Interviewer: How does a small helical protein grip a surface that mixes charged side chains, exposed valines and aromatic rings? The target is a stress-response A/B barrel domain-containing protein from Tremellomycetes, and the binder has 82 residues.

Target sequence: MGKIVHIVLWKLKGPIANHEVAKEAISALYKVPGAEVMKLGPPLLDGRAKGFNWGLYSIFSSAEALQKYAVSEAHVKVVENNVKPNVEDLIAYDFELDE

Starting binder: SEIERLRREYRREAERQLESIEKAFRKGEAKSSVYRKMSDLLSLLEENRPDLAADNPELRRFAREVLRRLARIFNVLNPFSV

Co-folded model of the target and the binder:
Amino acid sequence: MGKIVHIVLWKLKGPIANHEVAKEAISALYKVPGAEVMKLGPPLLDGRAKGFNWGLYSIFSSAEALQKYAVSEAHVKVVENNVKPNVEDLIAYDFELDE
Amino acid sequence: SEIERLRREYRREAERQLESIEKAFRKGEAKSSVYRKMSDLLSLLEENRPDLAADNPELRRFAREVLRRLARIFNVLNPFSV
């Protein structure tokens, strides 16, 4: 069983003036342990992004590791305090890397 | 064999923990309690994957089913999460 790519795309709430504060709040995810790789960034080309304007790319060693991260106290707190207040919509998309 | 005995014990313990999680969820225990139980079961699956489950198709299917049932509970408890 291979590593997992965990992708989250967000629509940030409110006018553009609010977005830098939102991105800073969401960056608290970097402090949550469990991922082998974790990167946040904007769309390179927003014309095809369908209004999603912030993204997470991450790698986990297994599906178990990803789900353990998801239920962890640190993750749940960051989602409640830092992510949910700043986003109006999201797409989560996970897939397994070939071995 | 010794490995088949260890596989049966692993499966039995994982089933016991899953049942405990599902009971805690049905009883309306605090989300933090349910998440902690989930974390423990996920650690058990992760720890036993290389030696017991990785080359056993039945145990791989079992682990995927456990993950699926845990994900259903998590999505109810935290429907806006990821």
């Amino acid at each position: 069983m291979g590593k997992i790519v965990h992708i989250v795309l967000w629509k940030l709430k409110g006018p553009i003036a609010n977005h830098e504060v939102a991105k800073e709040a969401i960056s608290a995810l970097y402090k949550v342990p469990g991922a082998e790789v974790m990167k946040l960034g904007p769309p390179l080309l927003d014309g095809r992004a369908k209004g999603f304007n912030w993204g997470l790319y991450s790698i986990f060693s297994s599906a178990e590791a990803l789900q353990k991260y998801a239920v962890s106290e640190a993750h749940v707190k960051v989602v409640e305090n830092n992510v949910k207040p700043n986003v109006e919509d999201l797409i989560a998309y996970d897939f397994e890397l070939d071995e | 064999s010794e490995i088949e005995r260890l596989r049966r014990e692993y499966r039995r313990e994982a089933e016991r923990q899953l049942e405990s999680i599902e009971k805690a969820f049905r009883k309306g225990e605090a989300k933090s309690s349910v998440y902690r139980k989930m974390s423990d079961l996920l650690s058990l699956l992760e720890e036993n994957r290389p030696d017991l489950a990785a080359d056993n198709p039945e145990l791989r299917r079992f682990a995927r089913e456990v993950l699926r049932r845990l994900a259903r509970i998590f999505n109810v408890l935290n429907p806006f999460s990821v």

Designer: The binder lays its second and third helices against a helical face of the target, while its tail reaches toward the strands. All structures and outcomes here are computed predictions, judged at the interface, rather than measurements. Each step modifies the best design so far, called the reference.

Interviewer: Binder M38, in helix 2, rests on target V71. How does M38F compare with the reference?

Designer: It falls short in predicted affinity. The variant has no reliable placement, so I can only suggest that a rigid ring fits less easily than flexible methionine.

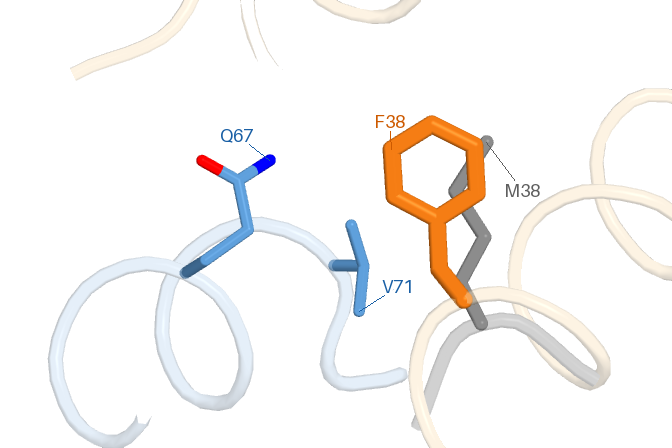
M38F near target Q67 and V71, with the old side chain gray, the new one orange and target residues blue. These views use one predicted model apiece and draw its polar contacts as dashes; the text follows the consensus of the predictions, so the two can differ.

Interviewer: F80, in the binder's tail, lies against target K84, V87 and L90. What do you expect F80Y to do to binding?

Designer: Probably nothing, so the reference stays. Tyrosine keeps only the L90 contact, which suggests the others are dispensable in this design.

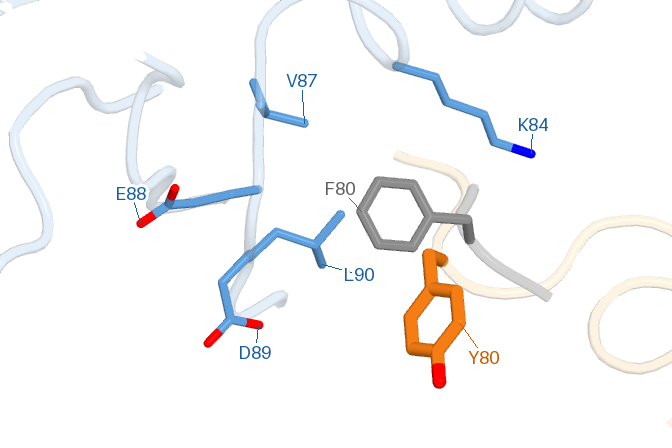
F80Y beside target K84, V87 and L90.

Interviewer: S39I+F80T changes that phenylalanine and a helix 2 serine that grazes target K68 and V71. Does it outperform the reference?

Designer: No, they are predicted to perform alike, and neither substitution is kept. I39 meets target V71, while T80 disengages and binder V82 leaves target V8. A gain may be offsetting a loss.

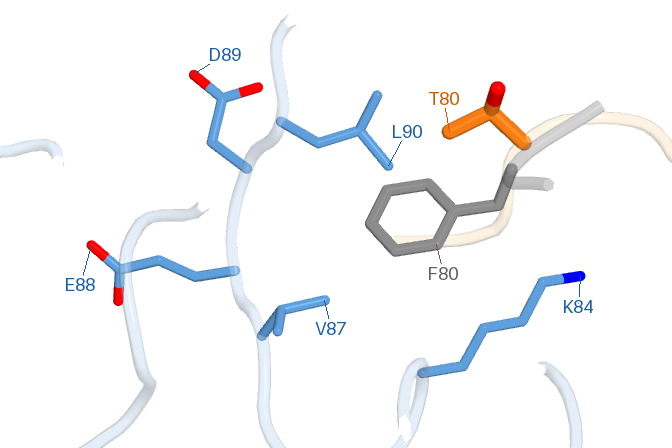
F80T beside target K84, V87 and L90.

Interviewer: In helix 2, Y35 covers target V71 and V76, and M38 shares V71. Is Y35I+M38W likely to gain or lose affinity?

Designer: Likely to lose a great deal, and the predicted placement is uncertain. Removing one ring and adding a larger one nearby may spoil the fit over the valines, though the blame cannot be divided.

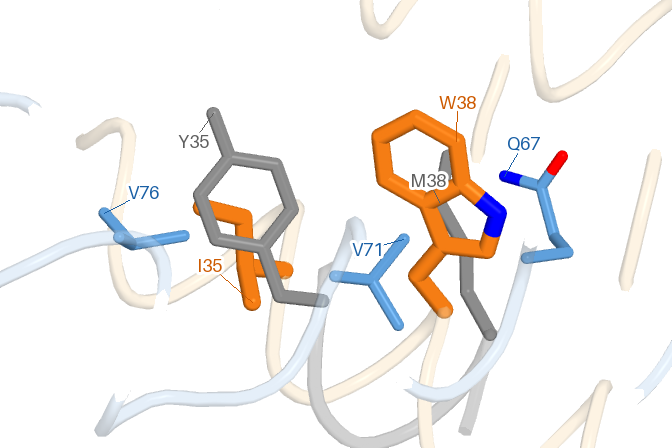
Y35I+M38W near target Q67, V71 and V76.

Interviewer: L42, also in helix 2, sits against target Q67 and K68. Does L42F bind more tightly or more loosely?

Designer: More loosely, by prediction. No dependable arrangement emerges, but the ring may be too bulky for the space leucine fills.

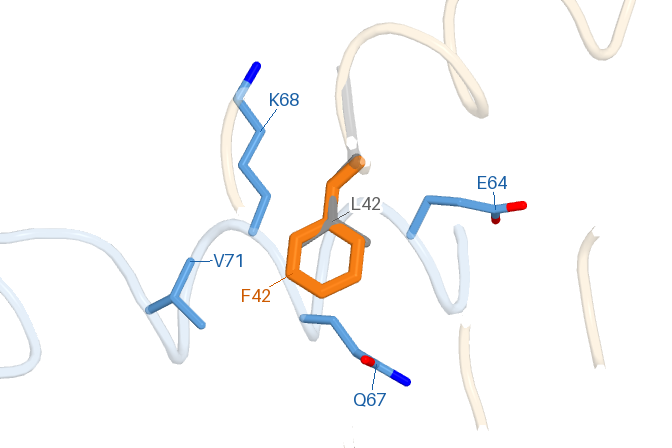
L42F among target E64, Q67, K68 and V71.

Interviewer: Binder L45 in helix 2 touches target E64, and N78 in the tail brushes target E80. How does L45F+N78S compare?

Designer: It is predicted to fall short. F45 still reaches E64, but S78 has no lasting partner and binder L67 loses its packing against target Q67. Either substitution could be responsible.

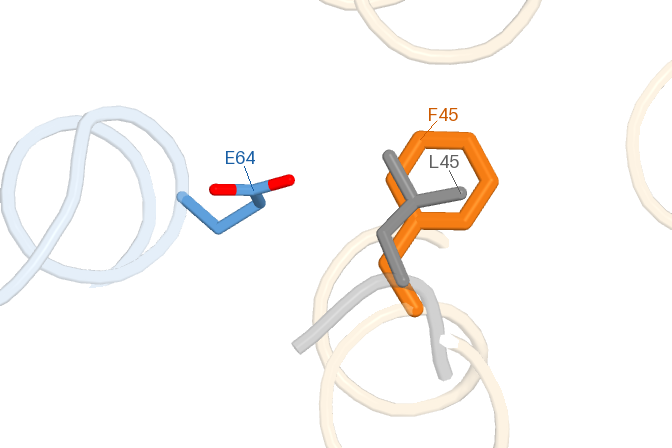
L45F beside target E64.

Interviewer: R49 in helix 2 touches target M1 and forms a salt bridge with E64. F74 in helix 3 covers target A70 and V71. Does R49A+F74Q outperform the reference?

Designer: No, their modelled binding is alike, so the starting design stays. A49 loses both contacts and binder L67 stops packing against target Q67, while Q74 hydrogen-bonds to the backbone of target A70. That bond may compensate.

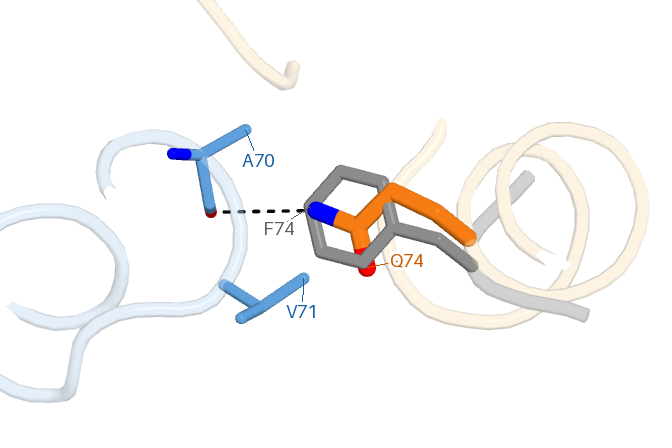
F74Q beside target A70 and V71.

Interviewer: Binder A71 in helix 3 only skims target Q67, and the terminal V82 rests on target V8. Should A71V+V82S gain or lose affinity?

Designer: It is predicted to gain, and becomes the reference. Binder V71 now presses on Q67. S82 makes hydrogen bonds involving backbone atoms with target H6, Y69 and H75, and touches L29. Binder L67 gives up its contact with target E64 and its hydrogen bond to Q67. A small polar residue may seat the tail better among those polar rings, but this step cannot apportion credit.

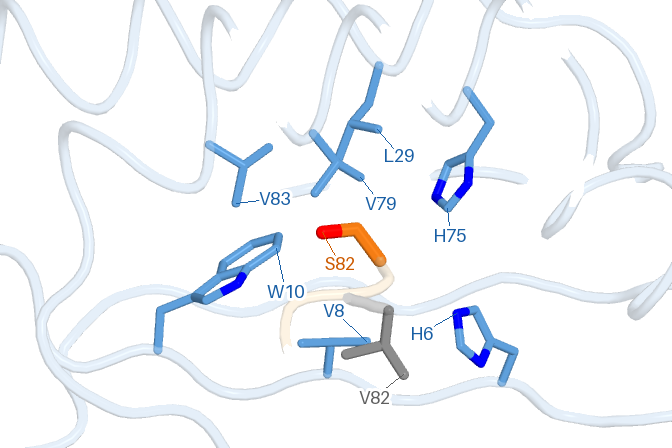
V82S among target H6, V8, W10, L29 and H75.

Interviewer: Binder L45 still touches target E64. What do you expect L45F alone to do to binding?

Designer: Probably weaken it. F45 holds no stable contact, even though binder L67 and S82 pick up some. Both variants carrying this ring fare worse, so leucine seems the better shape beside E64.

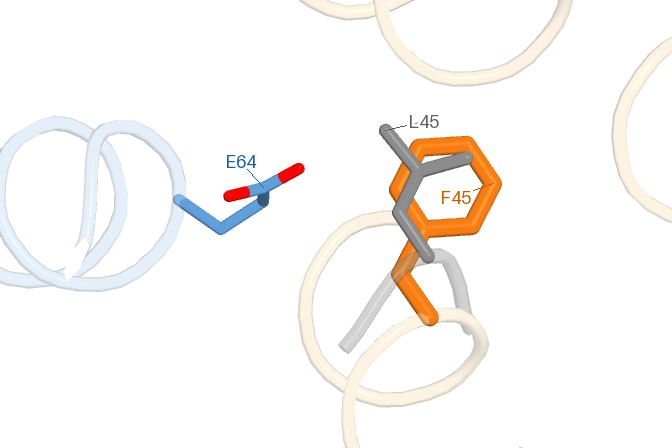
L45F next to target E64.

Interviewer: Does F74H, replacing the binder ring over target A70 and V71, outperform the reference?

Designer: Yes, in the prediction it does, and it is carried forward. H74 keeps both contacts, binder L67 regains target E64, and S82 both touches and hydrogen-bonds to target W10. A smaller, more polar ring may let helix and tail settle better. That fits glutamine being tolerated here in the earlier pair.

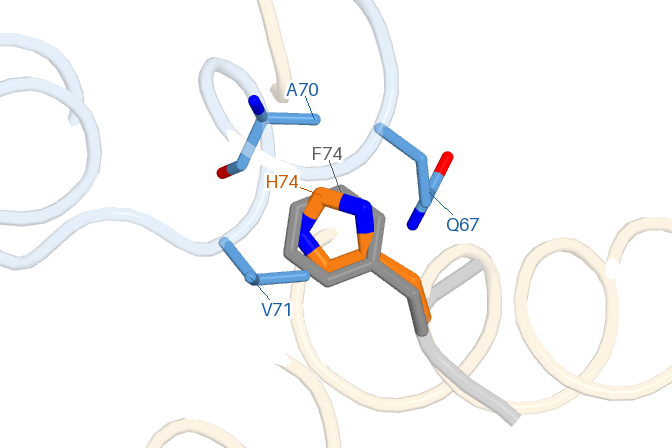
F74H near target Q67, A70 and V71.

Interviewer: Binder Y35 lies across target V71 and V76. Is Y35N likely to gain or lose affinity?

Designer: A loss is expected. Asparagine scarcely reaches either valine, and binder L67 slips from target E64. A salt bridge appears between binder K31 and target E80, but apparently cannot replace the ring's broad nonpolar cover.

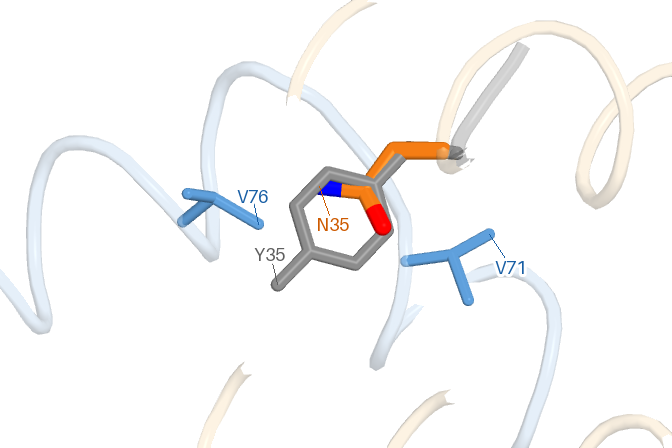
Y35N beside target V71 and V76.

Interviewer: S32 in helix 2 has no persistent contact with the target. Does S32A bind more tightly or more loosely?

Designer: Neither; it is predicted to bind about as well, and is not kept. Alanine finds no partner either, so the position seems to lie outside the interface.

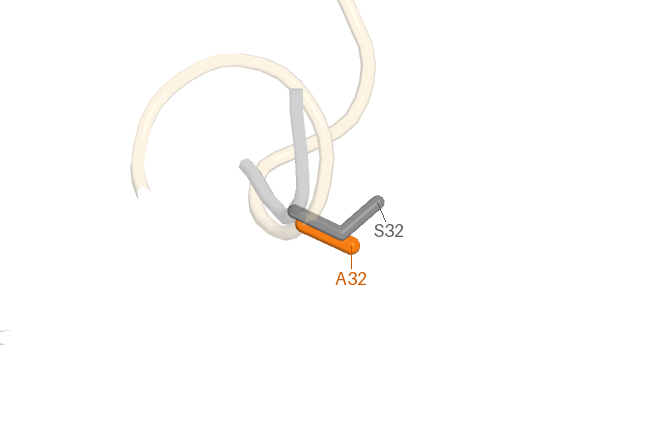
S32A, with no target residue close enough to be drawn.

Interviewer: Binder F80 still spans target K84, V87 and L90. How does F80I compare with the reference?

Designer: It falls far short in computed affinity. I80 keeps only L90, and binder S82 loses hydrogen bonds to target H6, W10 and Y69. New contacts from binder L42 to target E64 and from H74 to target Q67 do not rescue it. Tyrosine and, in a pair, threonine are tolerated in the starting design, so F80 may matter chiefly once there is a hydrogen-bonded tail to hold in place.

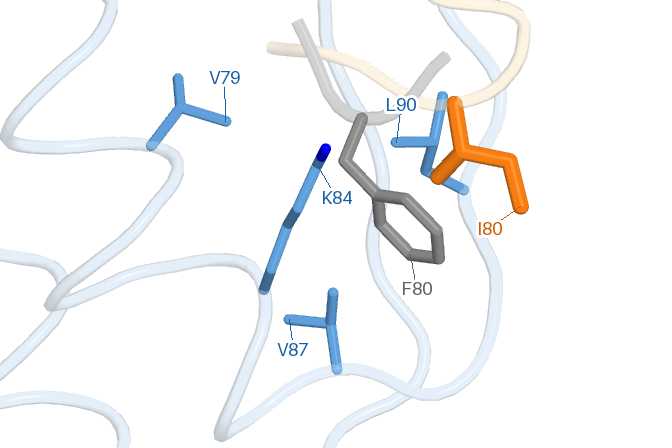
F80I among target V79, K84, V87 and L90.

Interviewer: Binder R64 in helix 3 makes only glancing contact with target M1. What should R64F do to binding?

Designer: Probably weaken it greatly, with no trustworthy placement in the prediction. So faint an original contact does not explain the loss.

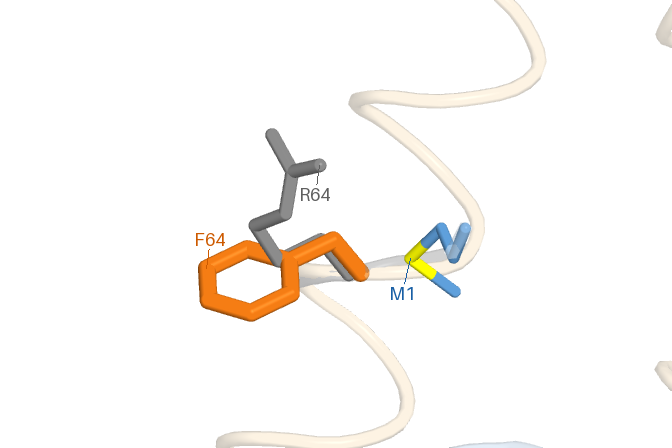
R64F laid onto the earlier design's pose, near target M1.

Interviewer: K31 in helix 2 has no regular partner on the target. Does K31M outperform the reference?

Designer: Yes, it is predicted to, and becomes the reference. M31 lightly brushes target V76, binder L42 gains target E64, and H74 loses target V71. An uncharged side chain may suit the neighbourhood of that valine, although the contact is too light to be a full explanation.

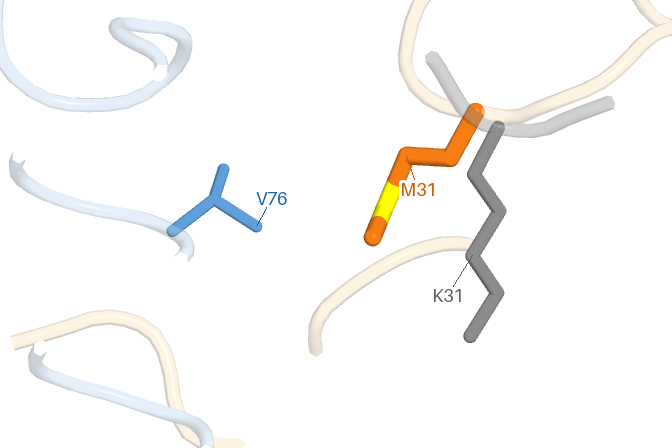
K31M near target V76.

Interviewer: E46 in helix 2 lies against target E64 and forms a salt bridge with K68, while P79 in the tail grazes target L90. Is E46G+P79A likely to gain or lose affinity?

Designer: It is expected to lose heavily, and cannot be placed with confidence. Glycine removes the charge and tends to loosen helices, and losing proline may slacken the tail. Either could contribute.

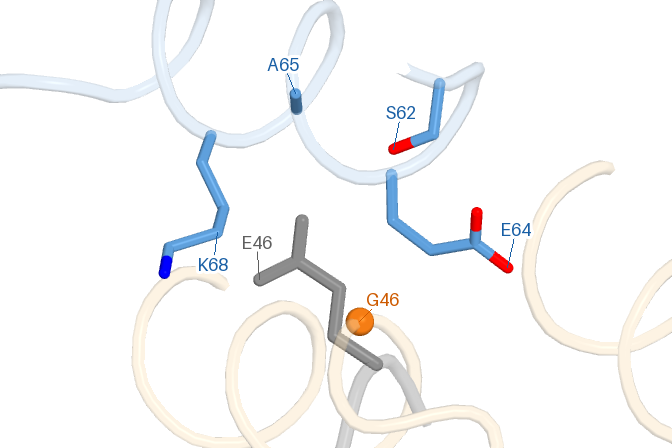
E46G laid onto the earlier design's pose, near target E64 and K68.

Interviewer: Binder S82 hydrogen-bonds with target H6, W10, Y69 and H75, and touches L29. Does the reversal S82V bind more tightly or more loosely?

Designer: Far more loosely, by prediction. Valine nestles against target V8, W10, L29, H75 and V83 and keeps the bonds to H6 and Y69, but loses those to W10 and H75. This isolates serine's contribution, and suggests that satisfying these polar groups is worth more than wider nonpolar contact.

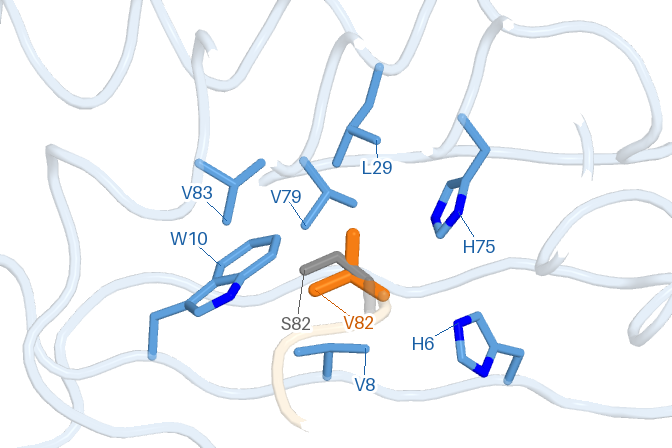
S82V among target H6, V8, W10, L29, H75 and V83.

Interviewer: Binder E46 and R49 form salt bridges with target K68 and E64, respectively. How does E46P+R49K compare?

Designer: Its predicted affinity falls far short. Neither new residue keeps hold of the target. Proline lacks the charge and probably distorts helix 2, while lysine may not match arginine's reach, but their effects are not separated.

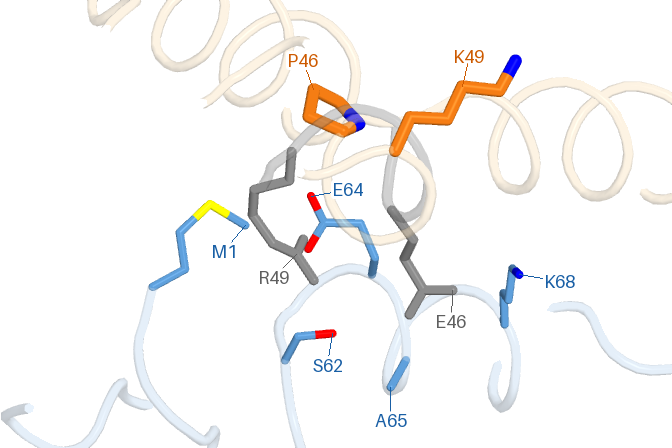
E46P+R49K near target M1, E64 and K68.

Interviewer: What do you expect from E46K, which reverses the binder charge facing target K68?

Designer: Probably much weaker binding. In the model K46 has no stable partner, and binder L42 and L45 both lose target E64. Repulsion from K68 is plausible, and every variant at this position shares the loss of the acid that pairs with it.

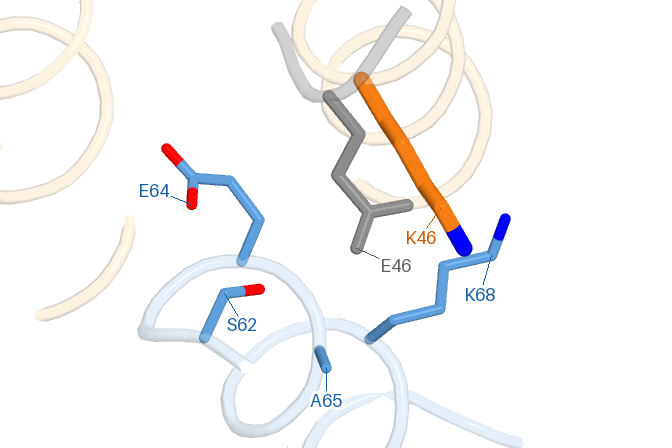
E46K near target S62, E64, A65 and K68.

Interviewer: Which design comes out best overall?

Designer: The one carrying K31M+A71V+F74H+V82S. It is predicted to bind far better than the start, and its interface is modelled with confidence.

Final binder: SEIERLRREYRREAERQLESIEKAFRKGEAMSSVYRKMSDLLSLLEENRPDLAADNPELRRFAREVLRRLVRIHNVLNPFSS

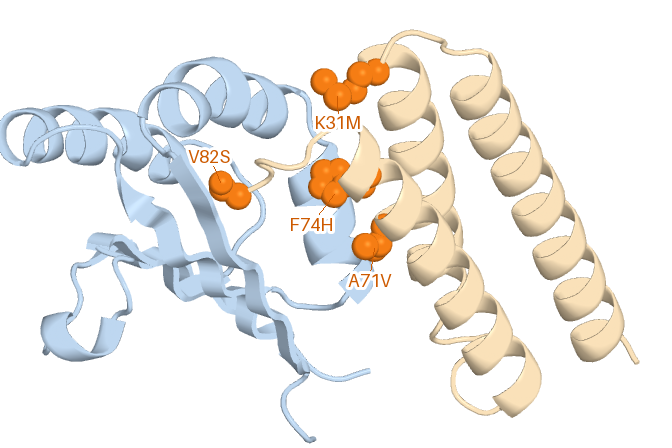
The whole final complex, with the target pale blue, the binder pale orange and side chains that differ from the start as orange spheres.

Interviewer: What does this target want from a binder?

Designer: Along helix 2, the predictions favor an acid at 46 facing target K68, leucines at 42 and 45 against the target's E64 to K68 stretch, and Y35 and M38 over its exposed valines, with methionine preferred to lysine at 31. In helix 3 they favor histidine over phenylalanine at 74, beside target A70. Binder L67 and V71 supply nonpolar contact with target Q67, though the valine's own benefit is untested. In the tail they favor F80 together with a small, polar S82 that bonds to the target's aromatic residues.

They disfavor phenylalanine at binder positions 38, 42, 45 and 64, trading the ring at 35 for a short side chain, and isoleucine at 80. They also weigh heavily against giving up the acid at 46, or exchanging the terminal serine's hydrogen bonds for more hydrophobic packing.